Mutating a minibinder against the type-1 secretion protein of Salmonella enterica

Target sequence: MVTTHDVLFTGTIESNFALKPQNDRGRVLKALHLANCGFILQHPMGLKFPVNFMAKNLSSGQQQQLLLARSLSSNASVFLWDEPTSNLDENTEKQIFDNLDEFIHGKTLIMVTHRRYLIKYFDRVLVMKGGKIIRDCSPDKLLM

Starting binder: GLYLYAPPSSKGGKSVLIIADEEDSEIVRKVLSKFKGDGSLMSKKLDSDEEVEKFAEEFLEELKKEAEKN

Computed backbone of the complex, before any changes:
Amino acid sequence: MVTTHDVLFTGTIESNFALKPQNDRGRVLKALHLANCGFILQHPMGLKFPVNFMAKNLSSGQQQQLLLARSLSSNASVFLWDEPTSNLDENTEKQIFDNLDEFIHGKTLIMVTHRRYLIKYFDRVLVMKGGKIIRDCSPDKLLM
Amino acid sequence: GLYLYAPPSSKGGKSVLIIADEEDSEIVRKVLSKFKGDGSLMSKKLDSDEEVEKFAEEFLEELKKEAEKN
């Protein structure tokens, strides 16, 4: 069985976010905003925009942004993200993390990436090399 | 101390970035699977602010254990 955590399913944007009994449009719109999903929020169809089979009508980056938005739309307090923005350009990724700044207060986010330019967005950074943790510090000390 | 990396009205929680190349990412994924199972994105509701704050510490402690095996 294929899990829905890493893929969008056929339907609409709205149906991909309807994971709870309560239909919370405000939470979905906020999540789309946080993940920089202007391509949906500004689209005439909005939340009724179709998601075709295998999400073929969406770019790989758009799919990633929507998956992030779906994760953010949950009423969660902890997020574990493994390479969540690998298909996004640097500017789009930075905009998302700029958006996330206040949202993640009081929440825990653990993210794995090979991209170093995100360091300043986090409270604590671990650097792994040769199977070992070689740095475990605040961004300030790593960027010196 | 602890107040230096949190907003003045912090309610717990922490953001942690793990910078790892492809080979080191396998170690991290072993630890991730213990906490989230399959998939690359996980979100979870915990019952208290204390549990939210501790989650990062527990994950990092497990990561350090797994790294020591290499």
């Amino acid at each position: 069985m294929v899990t829905t955590h890493d893929v969008l399913f056929t339907g609409t944007i709205e149906s991909n976010f309807a994971l709870k009994p309560q239909n919370d449009r405000g939470r979905v719109l906020k999540a789309l905003h946080l993940a920089n999903c202007g391509f949906i929020l500004q689209h005439p169809m909005g939340l009724k925009f179709p998601v075709n089979f295998m999400a073929k009508n969406l770019s790989s980056g758009q799919q990633q942004q929507l998956l992030l938005a779906r994760s953010l739309s949950s009423n969660a307090s902890v997020f574990l993200w493994d390479e969540p923005t690998s298909n996004l350009d640097e500017n789009t990724e930075k905009q998302i993390f700029d958006n996330l700044d206040e949202f993640i207060h009081g929440k825990t986010l653990i993210m794995v990436t090979h991209r170093r330019y995100l360091i300043k967005y986090f409270d604590r950074v671990l650097v792994m090399k040769g199977g070992k943790i070689i740095r475990d510090c605040s961004p300030d000390k790593l960027l010196m | 101390g602890l107040y230096l990396y949190a907003p003045p009205s912090s309610k717990g929680g922490k953001s942690v970035l793990i910078i790892a190349d492809e080979e080191d990412s396998e170690i991290v994924r072993k630890v991730l699977s213990k906490f989230k199972g399959d998939g690359s994105l996980m979100s979870k509701k915990l019952d208290s602010d204390e549990e939210v704050e501790k989650f990062a510490e527990e994950f990092l402690e497990e990561l350090k254990k797994e790294a020591e095996k290499n």

All structures and binding effects here are computed predictions, not measurements.

1. Binder M42 rests on target L80, and binder A56 grazes target T108 and I110. How do M to F at position 42 and A to R at position 56 affect binding? Positively, by prediction, so this design becomes the reference. The phenylalanine keeps methionine's contacts, while the arginine hydrogen-bonds to target T108. That bond may explain the gain, though neither mutation is tested alone.

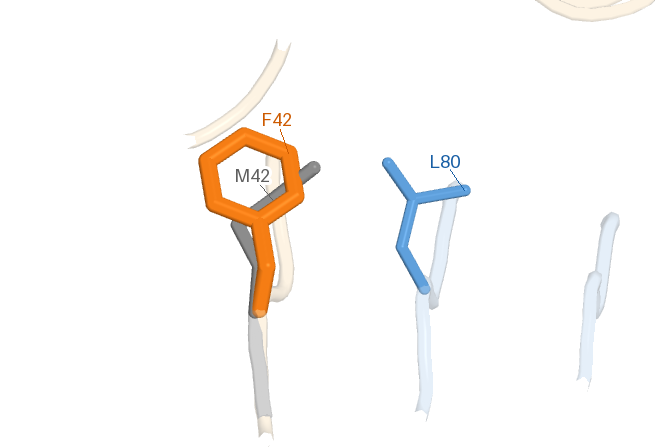
M to F at position 42, with the old side chain gray, the new one orange and target L80 blue. Throughout, dashed lines are the polar contacts of just the one model drawn; only those that persist from model to model count as bonds in the text.

2. Binder I27 touches target M128 and G131, and binder L41 sits against target L67, W81 and P84. Is a variant with I to Y at position 27 and L to I at position 41 worth making for tighter binding? No, it is predicted to bind worse, and the reference stays. The isoleucine adds target L68, but the tyrosine loses target M128, possibly the more valuable hydrophobic contact.

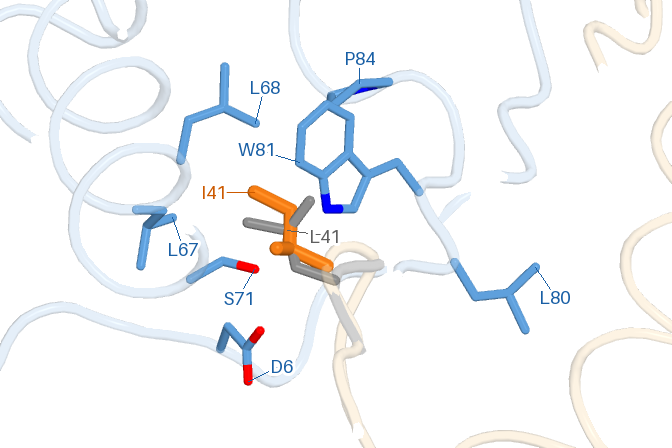
L to I at position 41, near target L67, L68, W81 and P84.

3. Binder I19 touches target R116, I119 and V127, binder G37 has no lasting partner, and binder S40 bonds to target D6 and D82. Which way does binding move with I to L at position 19, G to L at position 37 and S to K at position 40? Upward, as modelled, and all three are kept. Binder L19 trades target I119 for T113 and H114, binder L37 reaches target L80, and the lysine lies against both aspartates. Added hydrophobic contact and complementary charge may both help.

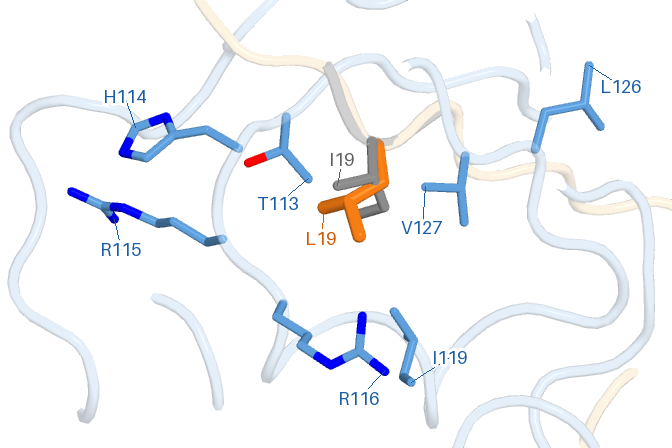
I to L at position 19, near target T113, H114, R116 and V127.

4. Binder P7 and S10 make little or no contact, while binder K44 bonds through its backbone to target S77 and V78. Do P to D at position 7, S to V at position 10 and K to L at position 44 disrupt association? No, predicted association improves, giving a new reference. Only the leucine makes steady contacts here, keeping the backbone bonds and adding target L80, a nonpolar pairing that plausibly helps.

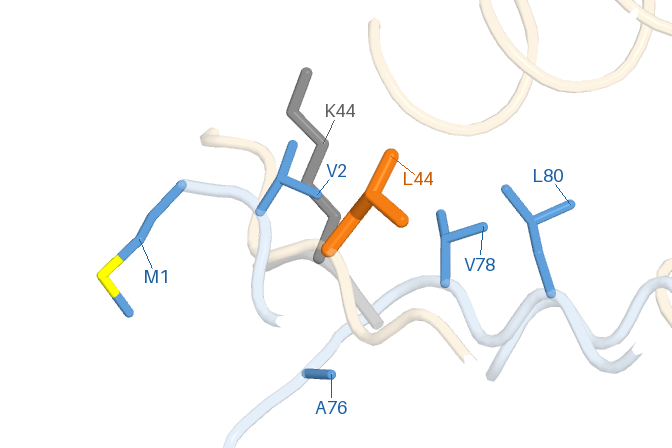
K to L at position 44, near target V2, V78 and L80.

5. Binder G13 brushes target D123, and binder S15 touches target F122 and hydrogen-bonds to target D123 and R124. What is the impact of G to A at position 13 and S to V at position 15? Predicted binding improves, and both carry forward. The alanine meets target D123 and R124. The valine keeps the strand pairing and adds target I104 and L109, so hydrophobic burial may outweigh the loss of serine's side-chain bonds.

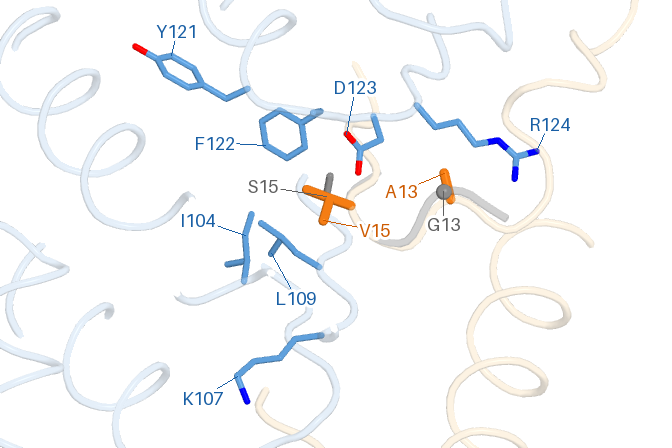
S to V at position 15 and G to A at position 13, near target I104, L109, F122 and D123.

6. Binder A6 and S25 only skim target D136 and V112, respectively. Are A to P at position 6 and S to A at position 25 worth synthesizing? Probably not; predicted binding looks unchanged, so the reference holds. The proline settles against target D136 and the alanine stays peripheral, apparently adding little.

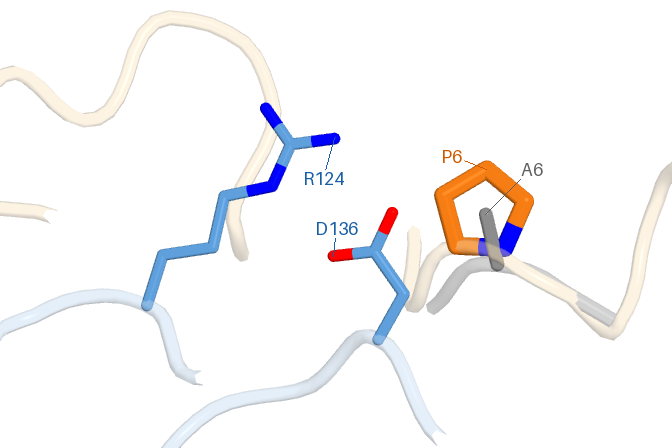
A to P at position 6, near target R124 and D136.

7. Binder K14 touches target G106 and pairs with target L109's backbone, while binder E23 has no stable contact. Where does binding go with K to R at position 14 and E to K at position 23? Nowhere much, by prediction, and neither is kept. The arginine moves onto target K107 but preserves the charge and backbone pairing, probably making it an even exchange. The new lysine finds no partner.

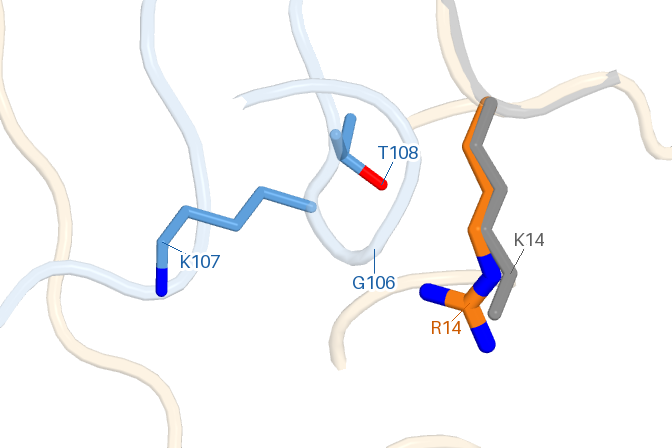
K to R at position 14, near target G106, K107 and T108.

8. Binder A13 touches target D123 and R124, binder K14 target G106, and binder L19 target T113, H114, R116 and V127. Do A to M at position 13, K to M at position 14 and L to M at position 19 disrupt association? Yes, modelled association weakens, and they are dropped. Binder M14 takes over the site held by binder V15, and binder M19 pairs with target T113 instead of L126 and M128. The strand seems to slip by one residue, and binder D7 loses a salt bridge to target K141 gained in round 5.

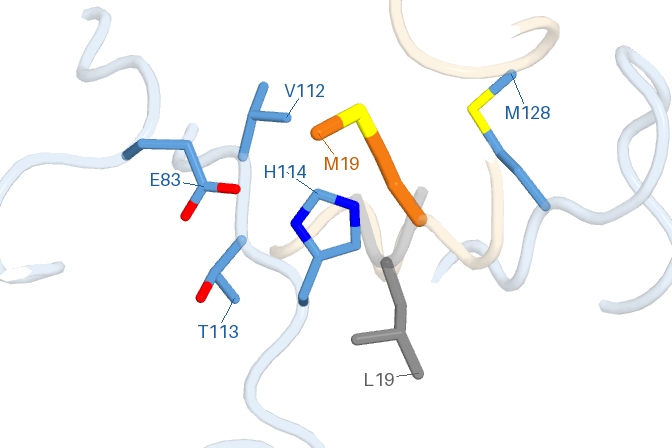
L to M at position 19, near target E83, V112 and H114, with the old binder laid onto the new pose.

9. Binder V16 pairs with target L109 and M111, binder L37 touches target V2, and binder R56 bonds to target T108. How would you describe the effect of V to I at position 16, L to G at position 37 and R to K at position 56? Strongly negative for predicted binding, so the reference stands. All three positions lose those contacts. Broken strand pairing may cost most, but this round cannot separate the causes.

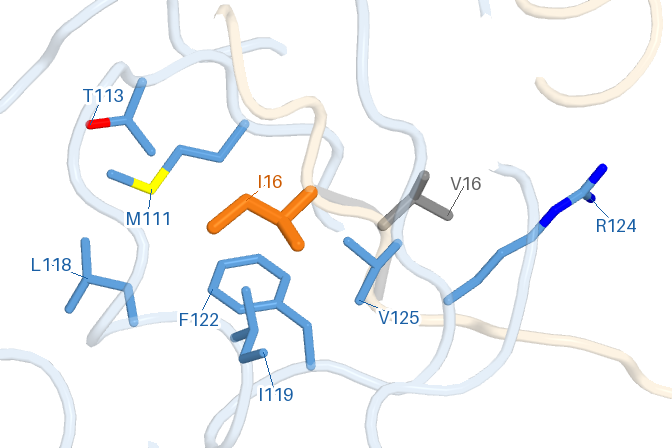
V to I at position 16, near target M111, F122 and R124.

10. Binder K11 grazes target R124, binder L17 nestles among target M111, I119 and F122, and binder L41 bonds to target H5 and D6. Are K to Q at position 11, L to I at position 17 and L to P at position 41 worth making? No, expected binding is far worse, and they are discarded. The pose shifts, with binder I17 now facing target V112 and M128 and the other two hardly engaging. Proline lacks a backbone NH, which may undo the bonding at position 41.

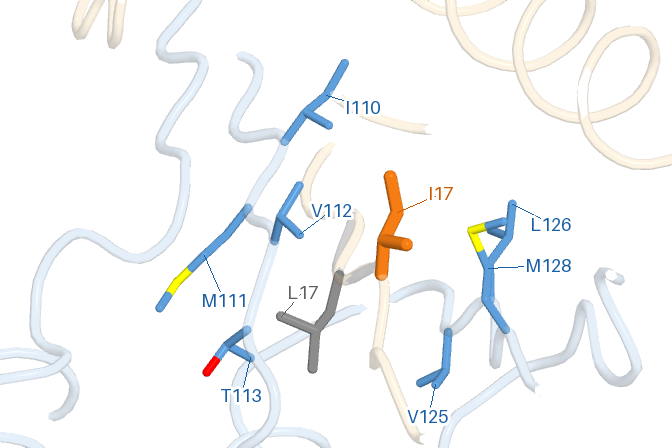
L to I at position 17, near target M111, V112, T113 and M128.

11. Binder L2 brushes target I134, binder K14 touches target G106, and binder D38 skims target T4 and D6. Which direction does binding take with L to F at position 2, K to M at position 14 and D to P at position 38? Sharply downward, by prediction, so none is retained. The methionine still pairs with target L109, while the other two lack steady contacts. Binder D7 loses target D136, C137 and K141, though that may not fully explain so large a drop.

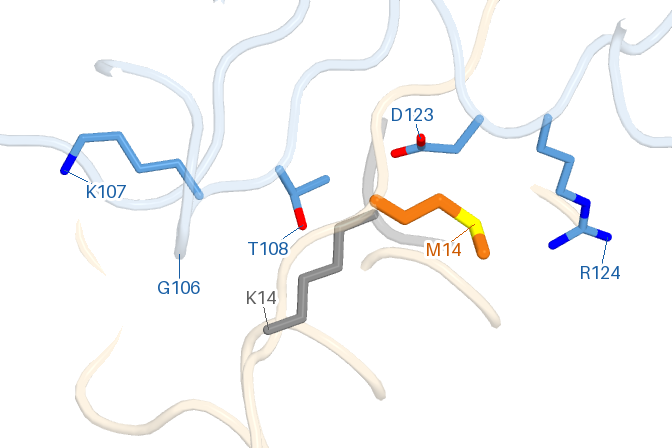
K to M at position 14, near target G106, K107 and R124.

12. Binder F42 lies on target T4 and L80, binder F59 on target I110, and binder N70 bonds to target G131. Is association disrupted by F to L at position 42, F to Y at position 59 and N to D at position 70? No, computed association is about the same, and the reference remains. The leucine and tyrosine preserve the packing, and the aspartate's loss of the terminal bond appears to matter little.

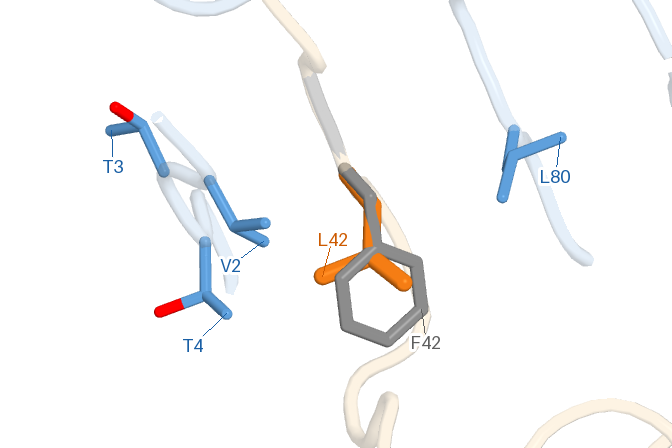
F to L at position 42, near target T4 and L80.

13. Binder K40 contacts target D6 and D82, and binder R56 bonds to target T108. What impact do K to L at position 40 and R to E at position 56 have? A negative one on predicted binding, so both are set aside. The leucine keeps the backbone bonds but removes a positive charge beside two aspartates, while the glutamate touches target T108 without hydrogen-bonding. Either loss could be responsible.

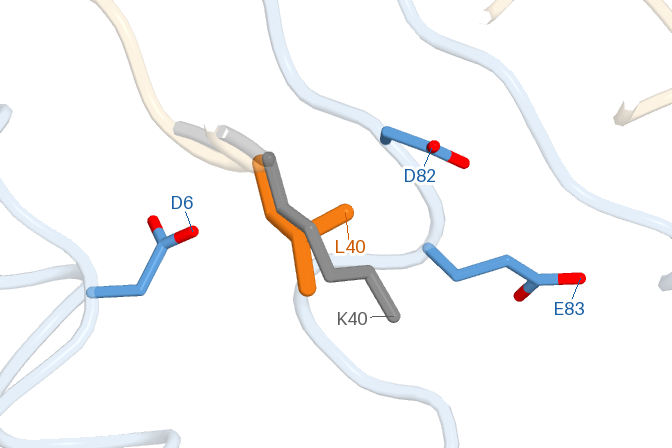
K to L at position 40, near target D6, D82 and E83.

14. Binder V15 touches target I104, L109 and F122, binder L37 meets target V2, and binder D38 is peripheral. Do V to N at position 15, L to F at position 37 and D to F at position 38 merit synthesis? Probably not; modelled binding is similar, and the reference stays. The asparagine gives up some packing but bonds to target K107's backbone, binder F37 adds target L80, and binder F38 stays peripheral. Gains and losses may cancel.

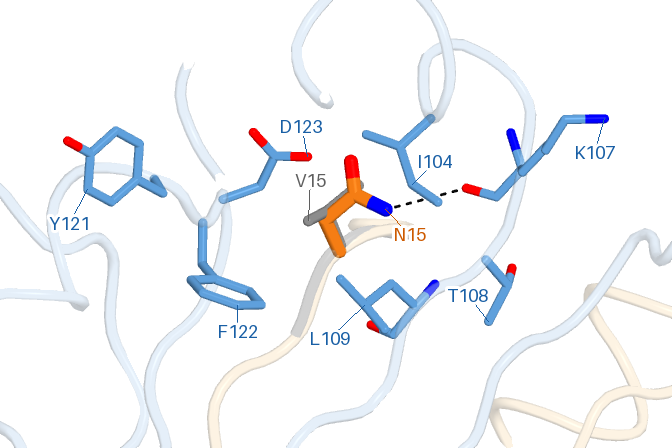
V to N at position 15, near target I104, K107, L109 and F122.

15. Binder K14 touches target G106, binder D38 grazes target T4 and D6, and binder F42 covers target T4 and L80. How does binding move with K to R at position 14, D to L at position 38 and F to N at position 42? It stays roughly flat in the prediction, and none is adopted. The arginine adds target K107, and the leucine scarcely engages. The asparagine bonds to target L80's backbone, perhaps offsetting the lost packing.

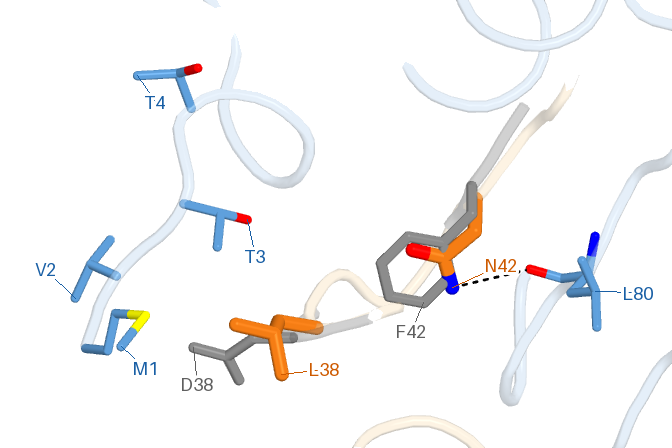
F to N at position 42 and D to L at position 38, near target M1, T3, T4 and L80.

16. Binder A13 touches target D123 and R124, binder V16 pairs with target L109 and M111, and binder F55 rests on target V78 and L80. Do A to Y at position 13, V to L at position 16 and F to Y at position 55 disrupt association? Yes, it is predicted to weaken, so the reference is unchanged. Binder Y13 pairs with target K107 and L109, and binder L16 occupies the usual site of binder L17, suggesting another costly strand slip. Binder Y55 also loses most of its contact.

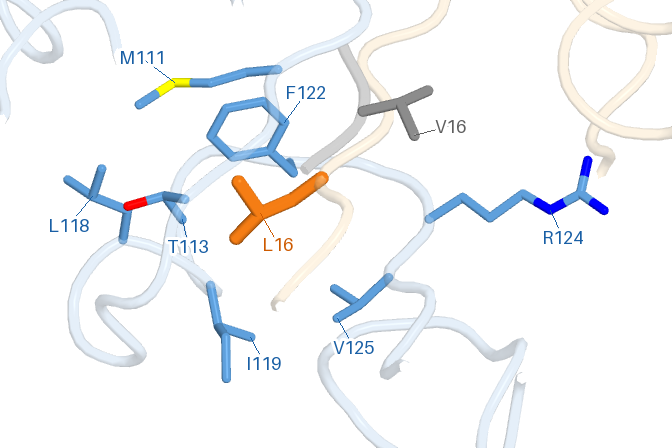
V to L at position 16, near target M111, I119 and F122, with the old binder laid onto the new pose.

The best design comes from round 5, carries the mutations of rounds 1, 3, 4 and 5, and is predicted to bind far better than the start, with a confidently modelled interface: GLYLYADPSVKGAKVVLILADEEDSEIVRKVLSKFKLDGKLFSLKLDSDEEVEKFREEFLEELKKEAEKN

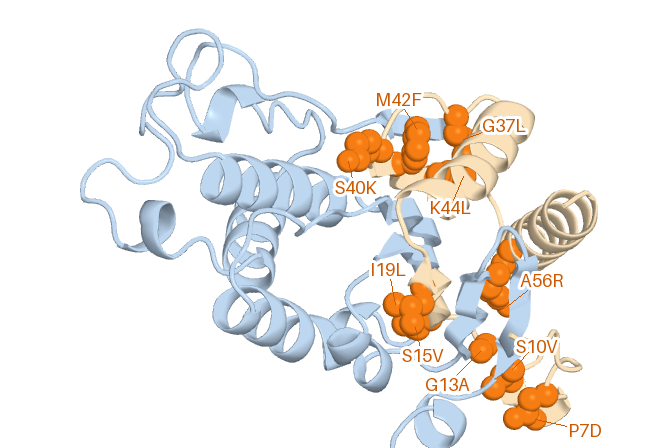
The final complex, with the target pale blue, the binder pale orange and the mutated side chains as orange spheres.

The predictions favor a binder whose two strands pair with the target's backbone and lay nonpolar side chains against it. Binder V15, V16, L17, I18 and L19 carry the first strand, and binder L41 and L44 anchor the second. They also favor lysine at position 40 beside target D6 and D82, arginine at position 56 against target T108, and a small residue at position 13, although each arrives alongside other mutations. Position 42 appears to accept phenylalanine, leucine or asparagine, and position 15 asparagine as well as valine.

The predictions weigh against combinations that shift or break the strand pairing, which include bulky residues at position 13, larger ones at 16, isoleucine at 17 and proline at 41. Tyrosine at 27 or 55 and proline at 38 also appear only in poorer variants, though none is tested alone.